# Nanobody edits against a bacterial anti-sigma factor antagonist

Target, a bacterial anti-sigma factor antagonist: MKCVRTDRENDLRLQIEGSLDALTARDIRPILDEVVSVKPKLVTVDLQALTSIDSSGVGALVSLFKRVKADGGQVVVVGAHEQPLAVLRVLKLDRILGL

Starting nanobody (numbered sequentially, not by an antibody scheme): AVQLQASGGGFVQPGGSLRLSCAASGFTLSDYSMGWFRQAPGKEREFVSAIDKNDILIYYADSVKGRFTISRDNSKNTVYLQMNSLRAEDTATYYCARYRSKTNPYPQRAENYDVWGQGTQVTVSS

All structures and binding effects described here were computed, not measured at the bench.

## Trial 1: Y106N

Y106N, in the nanobody's CDR3, made predicted binding stronger than in the starting design, and the variant became the incumbent. The tyrosine had only grazed target S37, and the asparagine only grazed target E34, so the contacts did not explain the gain.

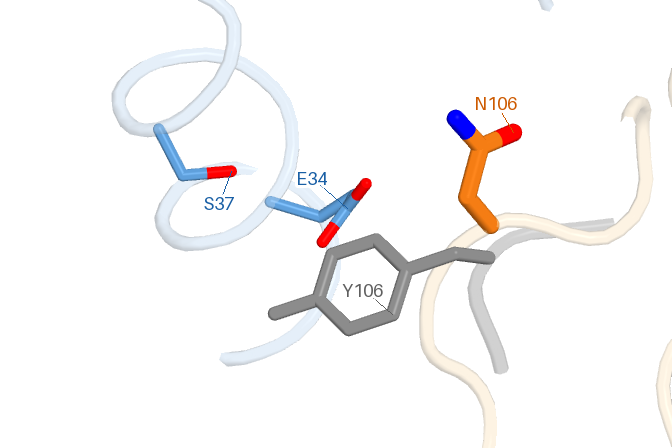
Y106N with target E34 and S37, showing the old side chain in gray, the new one in orange and target residues in blue. Only one of the repeated predictions is pictured each time, with dashes for its possible hydrogen bonds; the discussion ignores those that don't recur across predictions.

## Trial 2: I56L and L57I

The CDR2 pair I56L and L57I outperformed the incumbent in silico, and both edits were kept. Binder position 56 retained its backbone hydrogen bond with target C3 and its packing against D27, but lost contact with M1. Position 57 still rested against target C3 and I31. Since leucine and isoleucine are isomers, the benefit probably came from shape.

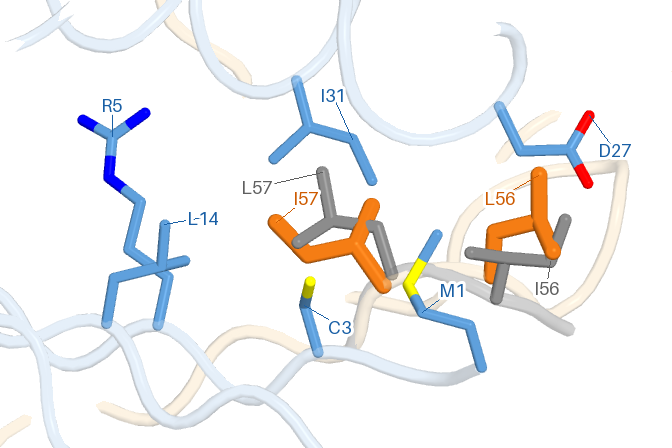
I56L and L57I with target M1, C3, R5, L14, D27 and I31.

## Trial 3: L56W and N104I

L56W with N104I was strongly disfavored by the calculation. Binder L56 had contacted target C3 and D27, while N104 in CDR3 had brushed target E34. The variant could not be placed reliably on the target. Tryptophan may have been too bulky, but its effect was not isolated.

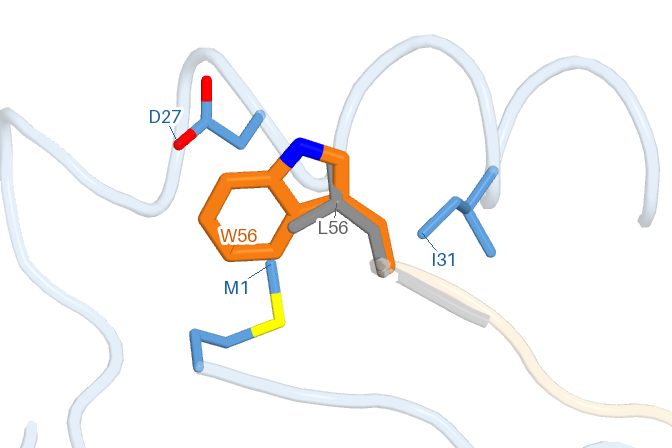
L56W with target M1, D27 and I31.

## Trial 4: Q108L

Q108L was expected to enhance affinity and was carried forward. Both side chains at this CDR3 position lay against target D7, and binder Y59 gained packing against target E34. Leucine cannot hydrogen-bond through its side chain, so a nonpolar contact apparently sufficed here, even beside an aspartate.

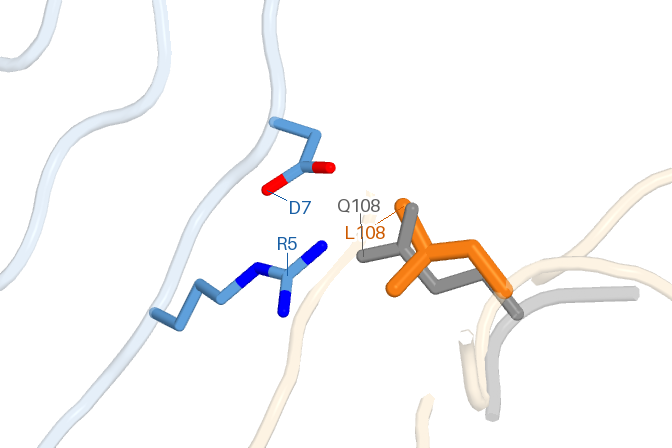
Q108L with target R5 and D7.

## Trial 5: I57L

With I57L, the modelled interaction got weaker, so I57 stayed. The isoleucine had touched target C3, R5 and I31, whereas leucine reached only C3 and I31. Isoleucine branches closer to the backbone, which may have helped it meet the target's strand (C3, R5) and helix (I31) at once.

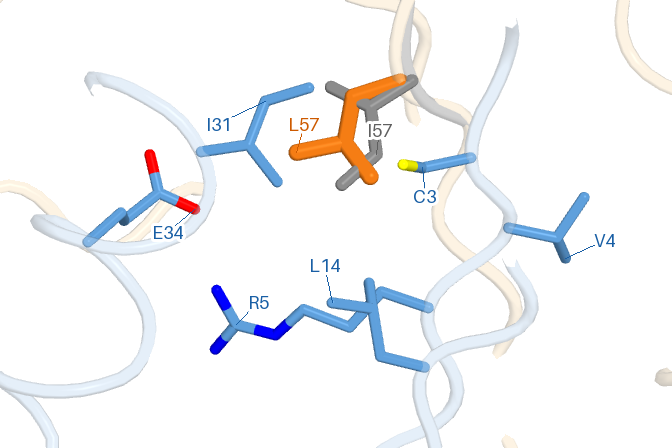
I57L with target C3, V4, R5, L14, I31 and E34.

## Trial 6: L56V

L56V underperformed the incumbent in silico and was set aside. Valine preserved the backbone hydrogen bond with target C3 but, being a carbon shorter, no longer reached target D27. That lost packing plausibly accounted for the cost in this background.

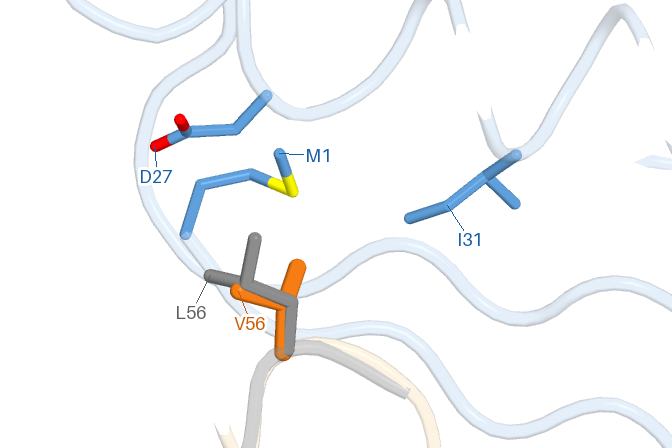
L56V with target M1, D27 and I31.

## Trial 7: L56I and Y59E

Combining L56I with Y59E made predicted binding much weaker, and no dependable binding mode emerged. In the incumbent, L56 had contacted target C3 and D27, while Y59 in CDR2 had lain against target R5 and E34 and hydrogen-bonded to E34. Glutamate removed the ring and may have repelled E34, though L56I could also have contributed.

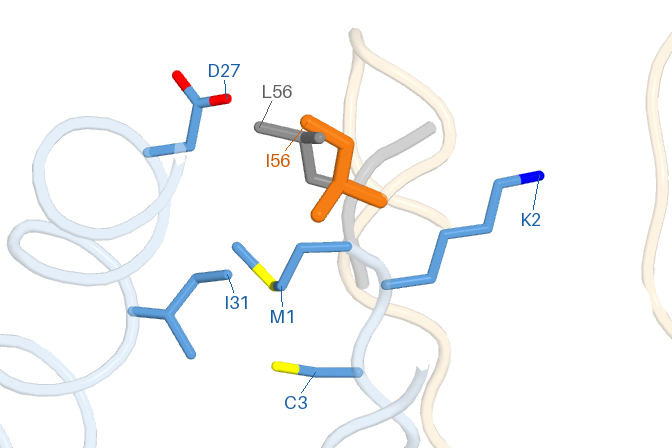
L56I, laid onto the incumbent's pose, with target M1, K2, C3, D27 and I31.

## Trial 8: L56I and I57L

L56I and I57L, which restored the starting residues, were expected to reduce affinity sharply. Binder I56 added contact with target M1, but L57 lost target R5, and binder P107 came away from target E34. The drop exceeded that for I57L alone, suggesting that isoleucine fitted position 56 less well than leucine despite its extra contact.

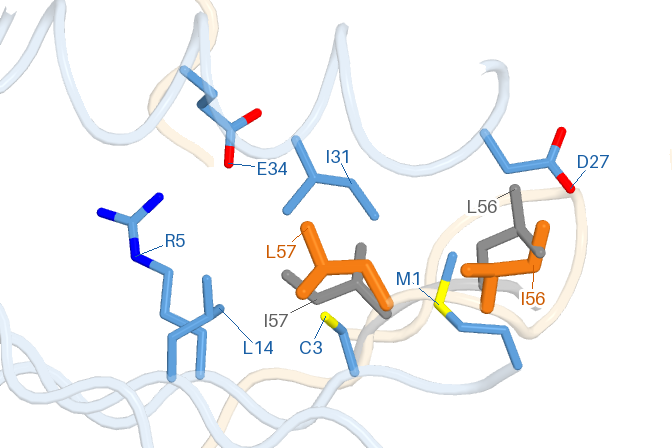
L56I and I57L with target M1, C3, R5, L14, D27, I31 and E34.

## Trial 9: I58T and Y59F

The calculation disfavored I58T with Y59F. Binder T58 maintained the backbone hydrogen bonds with target C3 and R5. F59 stayed against target R5 but lost both packing and hydrogen bonding to E34. Binder P107 also lost E34, while framework Y60 gained a backbone bond with target D7. The missing tyrosine hydroxyl was a plausible cause, although neither edit was tested alone.

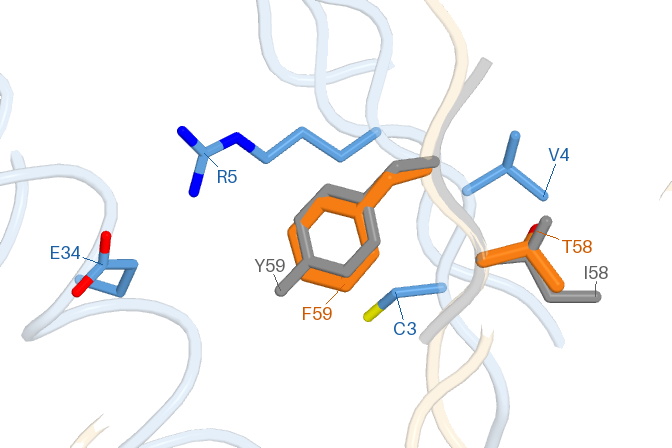
I58T and Y59F with target C3, V4, R5 and E34.

## Trial 10: N104I

N104I alone weakened the modelled interaction. The asparagine had skimmed target S37, and isoleucine found no lasting partner. Again, binder Y60 gained a backbone bond with target D7 while binder P107 lost target E34, so the cost may have come indirectly, through the shape of CDR3. The larger drop in trial 3 suggested that L56W had added harm of its own.

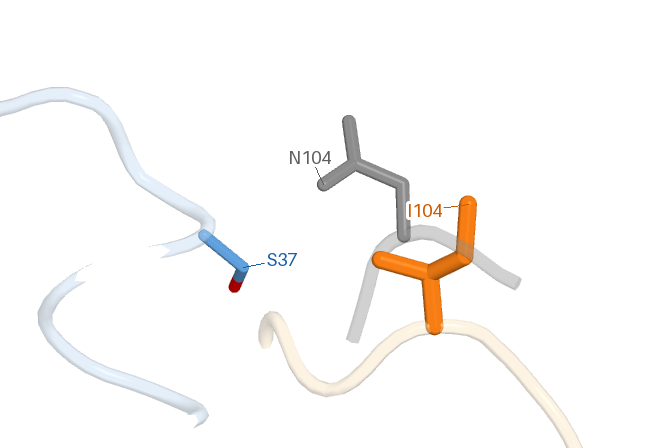
N104I with target S37.

## Trial 11: Y59P

Y59P underperformed by a wide margin in silico, leaving no trustworthy complex to inspect. Proline lacks the aromatic ring and hydroxyl that had engaged target R5 and E34. It also constrains the backbone, which may have disturbed the pairing of binder I58 and Y60 with the target strand.

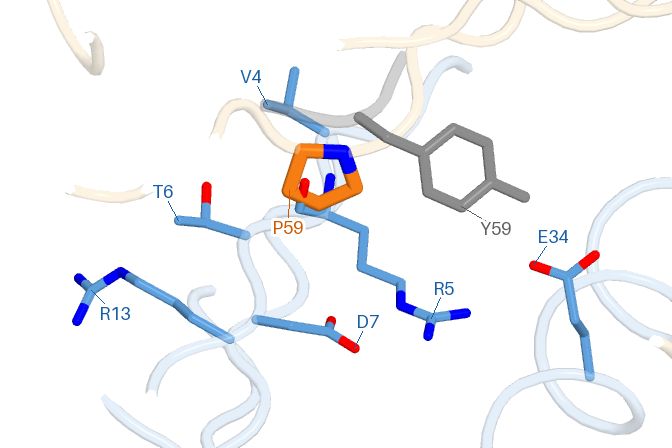
Y59P, laid onto the incumbent's pose, with target V4, R5, T6, D7, R13 and E34.

## Trial 12: Y59N and P105K

After Y59N and P105K, predicted binding was far weaker and the nanobody's placement was uncertain. Both original residues had leaned on target E34, and Y59 also on target R5. A lysine might have been expected to suit the glutamate, but losing the aromatic ring, the proline's rigidity in CDR3, or both apparently mattered more.

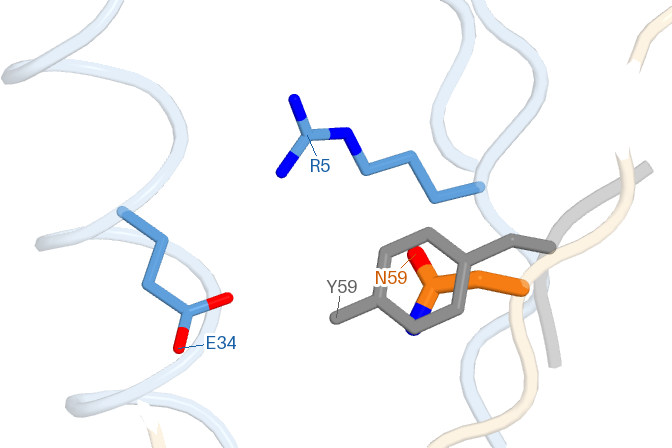
Y59N with target R5 and E34.

## Trial 13: I57V

I57V was expected to reduce affinity. Like leucine earlier, valine held on to target C3 and I31 but lost R5. Valine shares isoleucine's branching and leucine shares its size, so this position seemed to need both features.

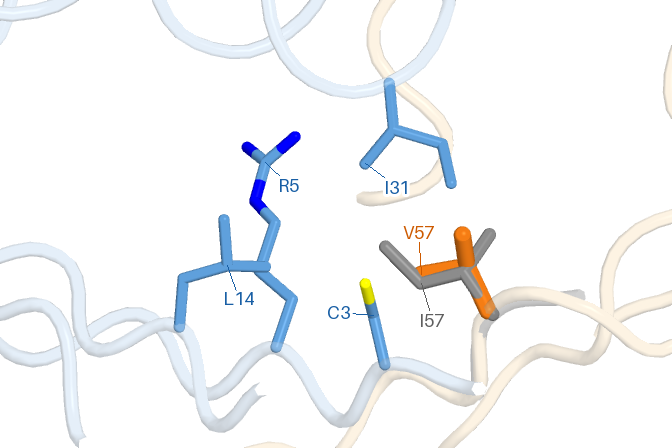
I57V with target C3, R5, L14 and I31.

## Trial 14: L108M

L108M left predicted binding essentially unchanged, and the incumbent kept its leucine. Methionine retained the contact with target D7 and also reached target R5. Its greater flexibility may have offset the added packing.

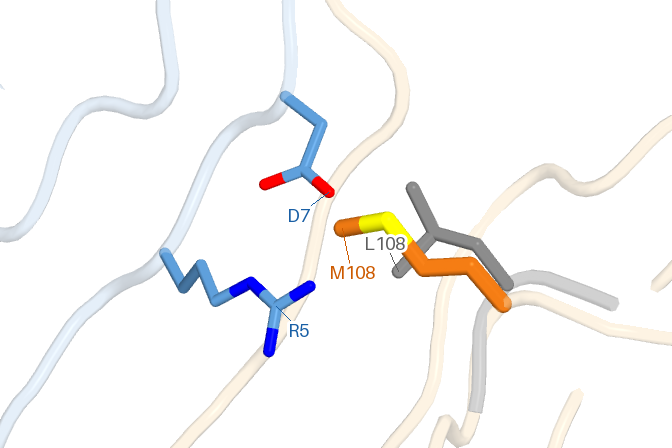
L108M with target R5 and D7.

## Trial 15: D55S and L56F

Together, the CDR2 edits D55S and L56F made the modelled interaction weaker. Serine, like aspartate, made only glancing contact with target K2. Phenylalanine kept the backbone bond with target C3 and the packing against D27. These unchanged contacts offered no explanation.

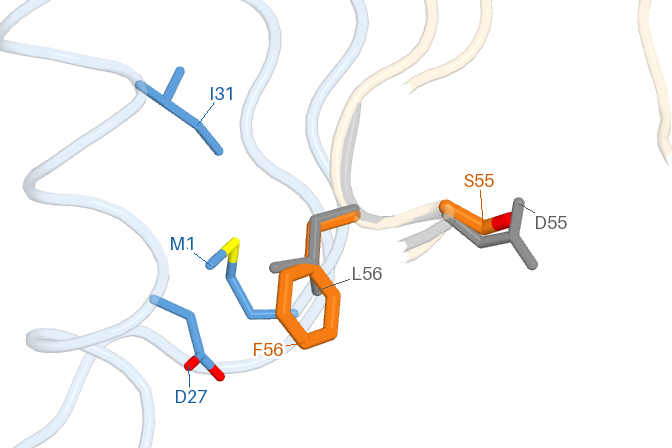
L56F and D55S with target M1, D27 and I31.

## Trial 16: D55A and P107R

D55A with P107R was favored by the calculation, and both entered the incumbent. Binder A55 gave up a marginal contact with target K2. Where P107 had simply rested against target E34, arginine formed a salt bridge and a hydrogen bond involving the backbone.

Elsewhere, binder Y59 gained packing with target I31, binder D62 met target T6, and binder P105 gained a backbone hydrogen bond to target S37. Binder I57 lost target C3 and R5. The new bonds to E34 offered a likely explanation, but a contribution from D55A could not be excluded.

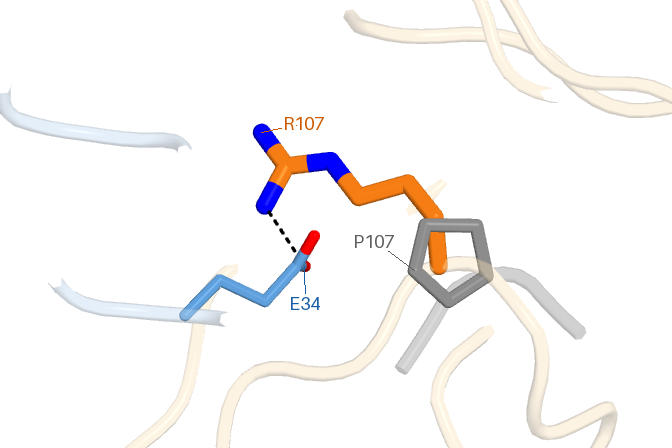
P107R with target E34.

## Trial 17: L56S and Y59S

L56S plus Y59S was expected to reduce affinity greatly, and gave no reliable docking geometry. Binder L56 had packed against target D27, and binder Y59 against target R5, I31 and E34. Small polar serines probably could not replace that surface, though the loss could not be assigned to either one.

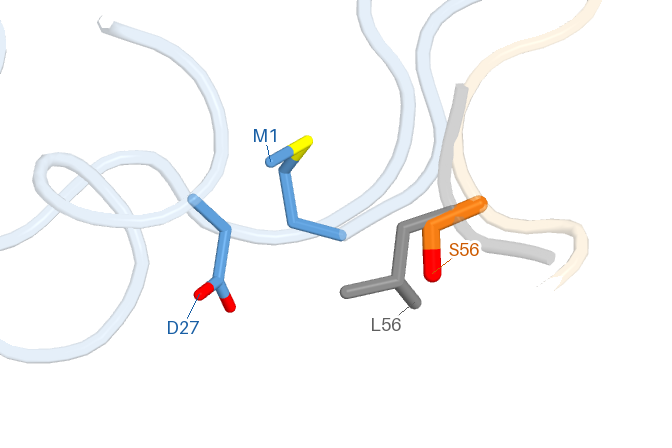
L56S with target M1 and D27.

## Trial 18: Y99N and L108R

The CDR3 pair Y99N and L108R fell far short of the incumbent in silico, with no well-defined complex. Binder Y99 had only brushed target E34, and binder L108 had sat against target D7. Arginine might have been repelled by nearby target R5, or Y99 might have supported the loop's fold; the trial could not separate these possibilities.

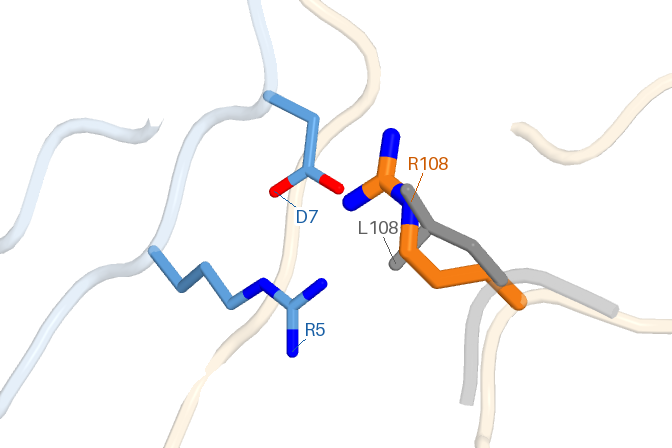
L108R with target R5 and D7.

## Trial 19: L56V and R107H

With L56V and R107H, predicted binding was stronger, and both were kept. Valine again preserved the backbone bond with target C3 and lost D27. Histidine retained the backbone hydrogen bond to target E34, replacing the salt bridge with a hydrogen bond and packing. Binder L108 gained contact with target R5, while binder Y59 lost its packing against E34 and binder N106 its backbone bond to it.

Because L56V alone had been disfavored, R107H was the likelier source of the gain, although the background had changed since that test.

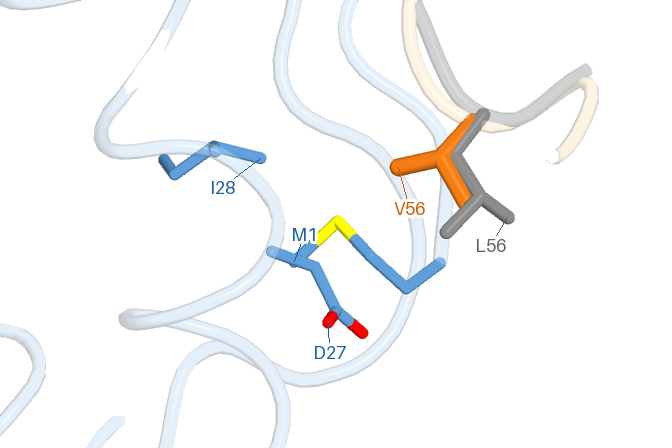
L56V with target M1, D27 and I28.

## The resulting design

The trial 19 variant was the best overall, with a confidently modelled interface and far stronger predicted binding than the start. Its net edits were D55A, I56V, L57I, Y106N, P107H and Q108L.

Final sequence: AVQLQASGGGFVQPGGSLRLSCAASGFTLSDYSMGWFRQAPGKEREFVSAIDKNAVIIYYADSVKGRFTISRDNSKNTVYLQMNSLRAEDTATYYCARYRSKTNPNHLRAENYDVWGQGTQVTVSS

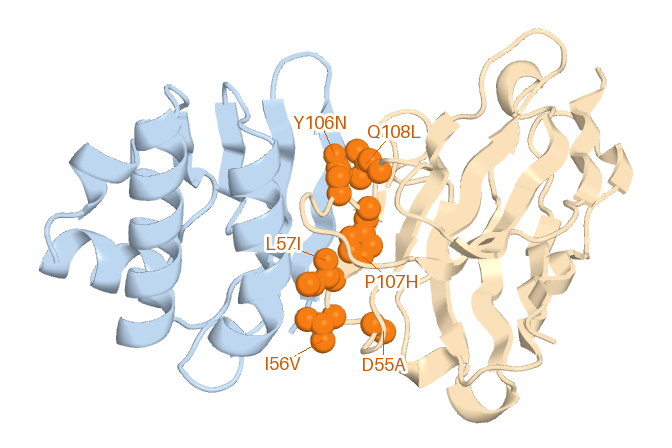
The whole final complex, with the target in pale blue, the binder in pale orange and side chains that differ from the start as orange spheres.

## What this target wanted from a binder

The predictions favored backbone pairing of binder positions 56, 58 and 60 with the target strand at C3 and R5. The framework extended that interface: Y60 lay against target V4, D62 formed a salt bridge with target R8, and D62 and K65 both touched target T6.

In CDR2, the calculation preferred isoleucine at 57, against target I31, and tyrosine at 59, spanning target R5 and I31. Position 56 suited a modest aliphatic residue: leucine, or valine when it came with H107. In CDR3, the favored designs had asparagine at 106, ultimately against target V38, a residue at 107 able to hydrogen-bond to target E34, and leucine at 108 against target R5 and D7, where methionine had done about as well.

The clearest thing to avoid was replacing binder Y59, since every variant that did so had weaker predicted binding, although only proline was tested alone. The predictions also went against leucine or valine at 57 and isoleucine at 104. On the less direct evidence of paired edits, they disfavored aromatic residues, isoleucine or serine at 56, and arginine at 108.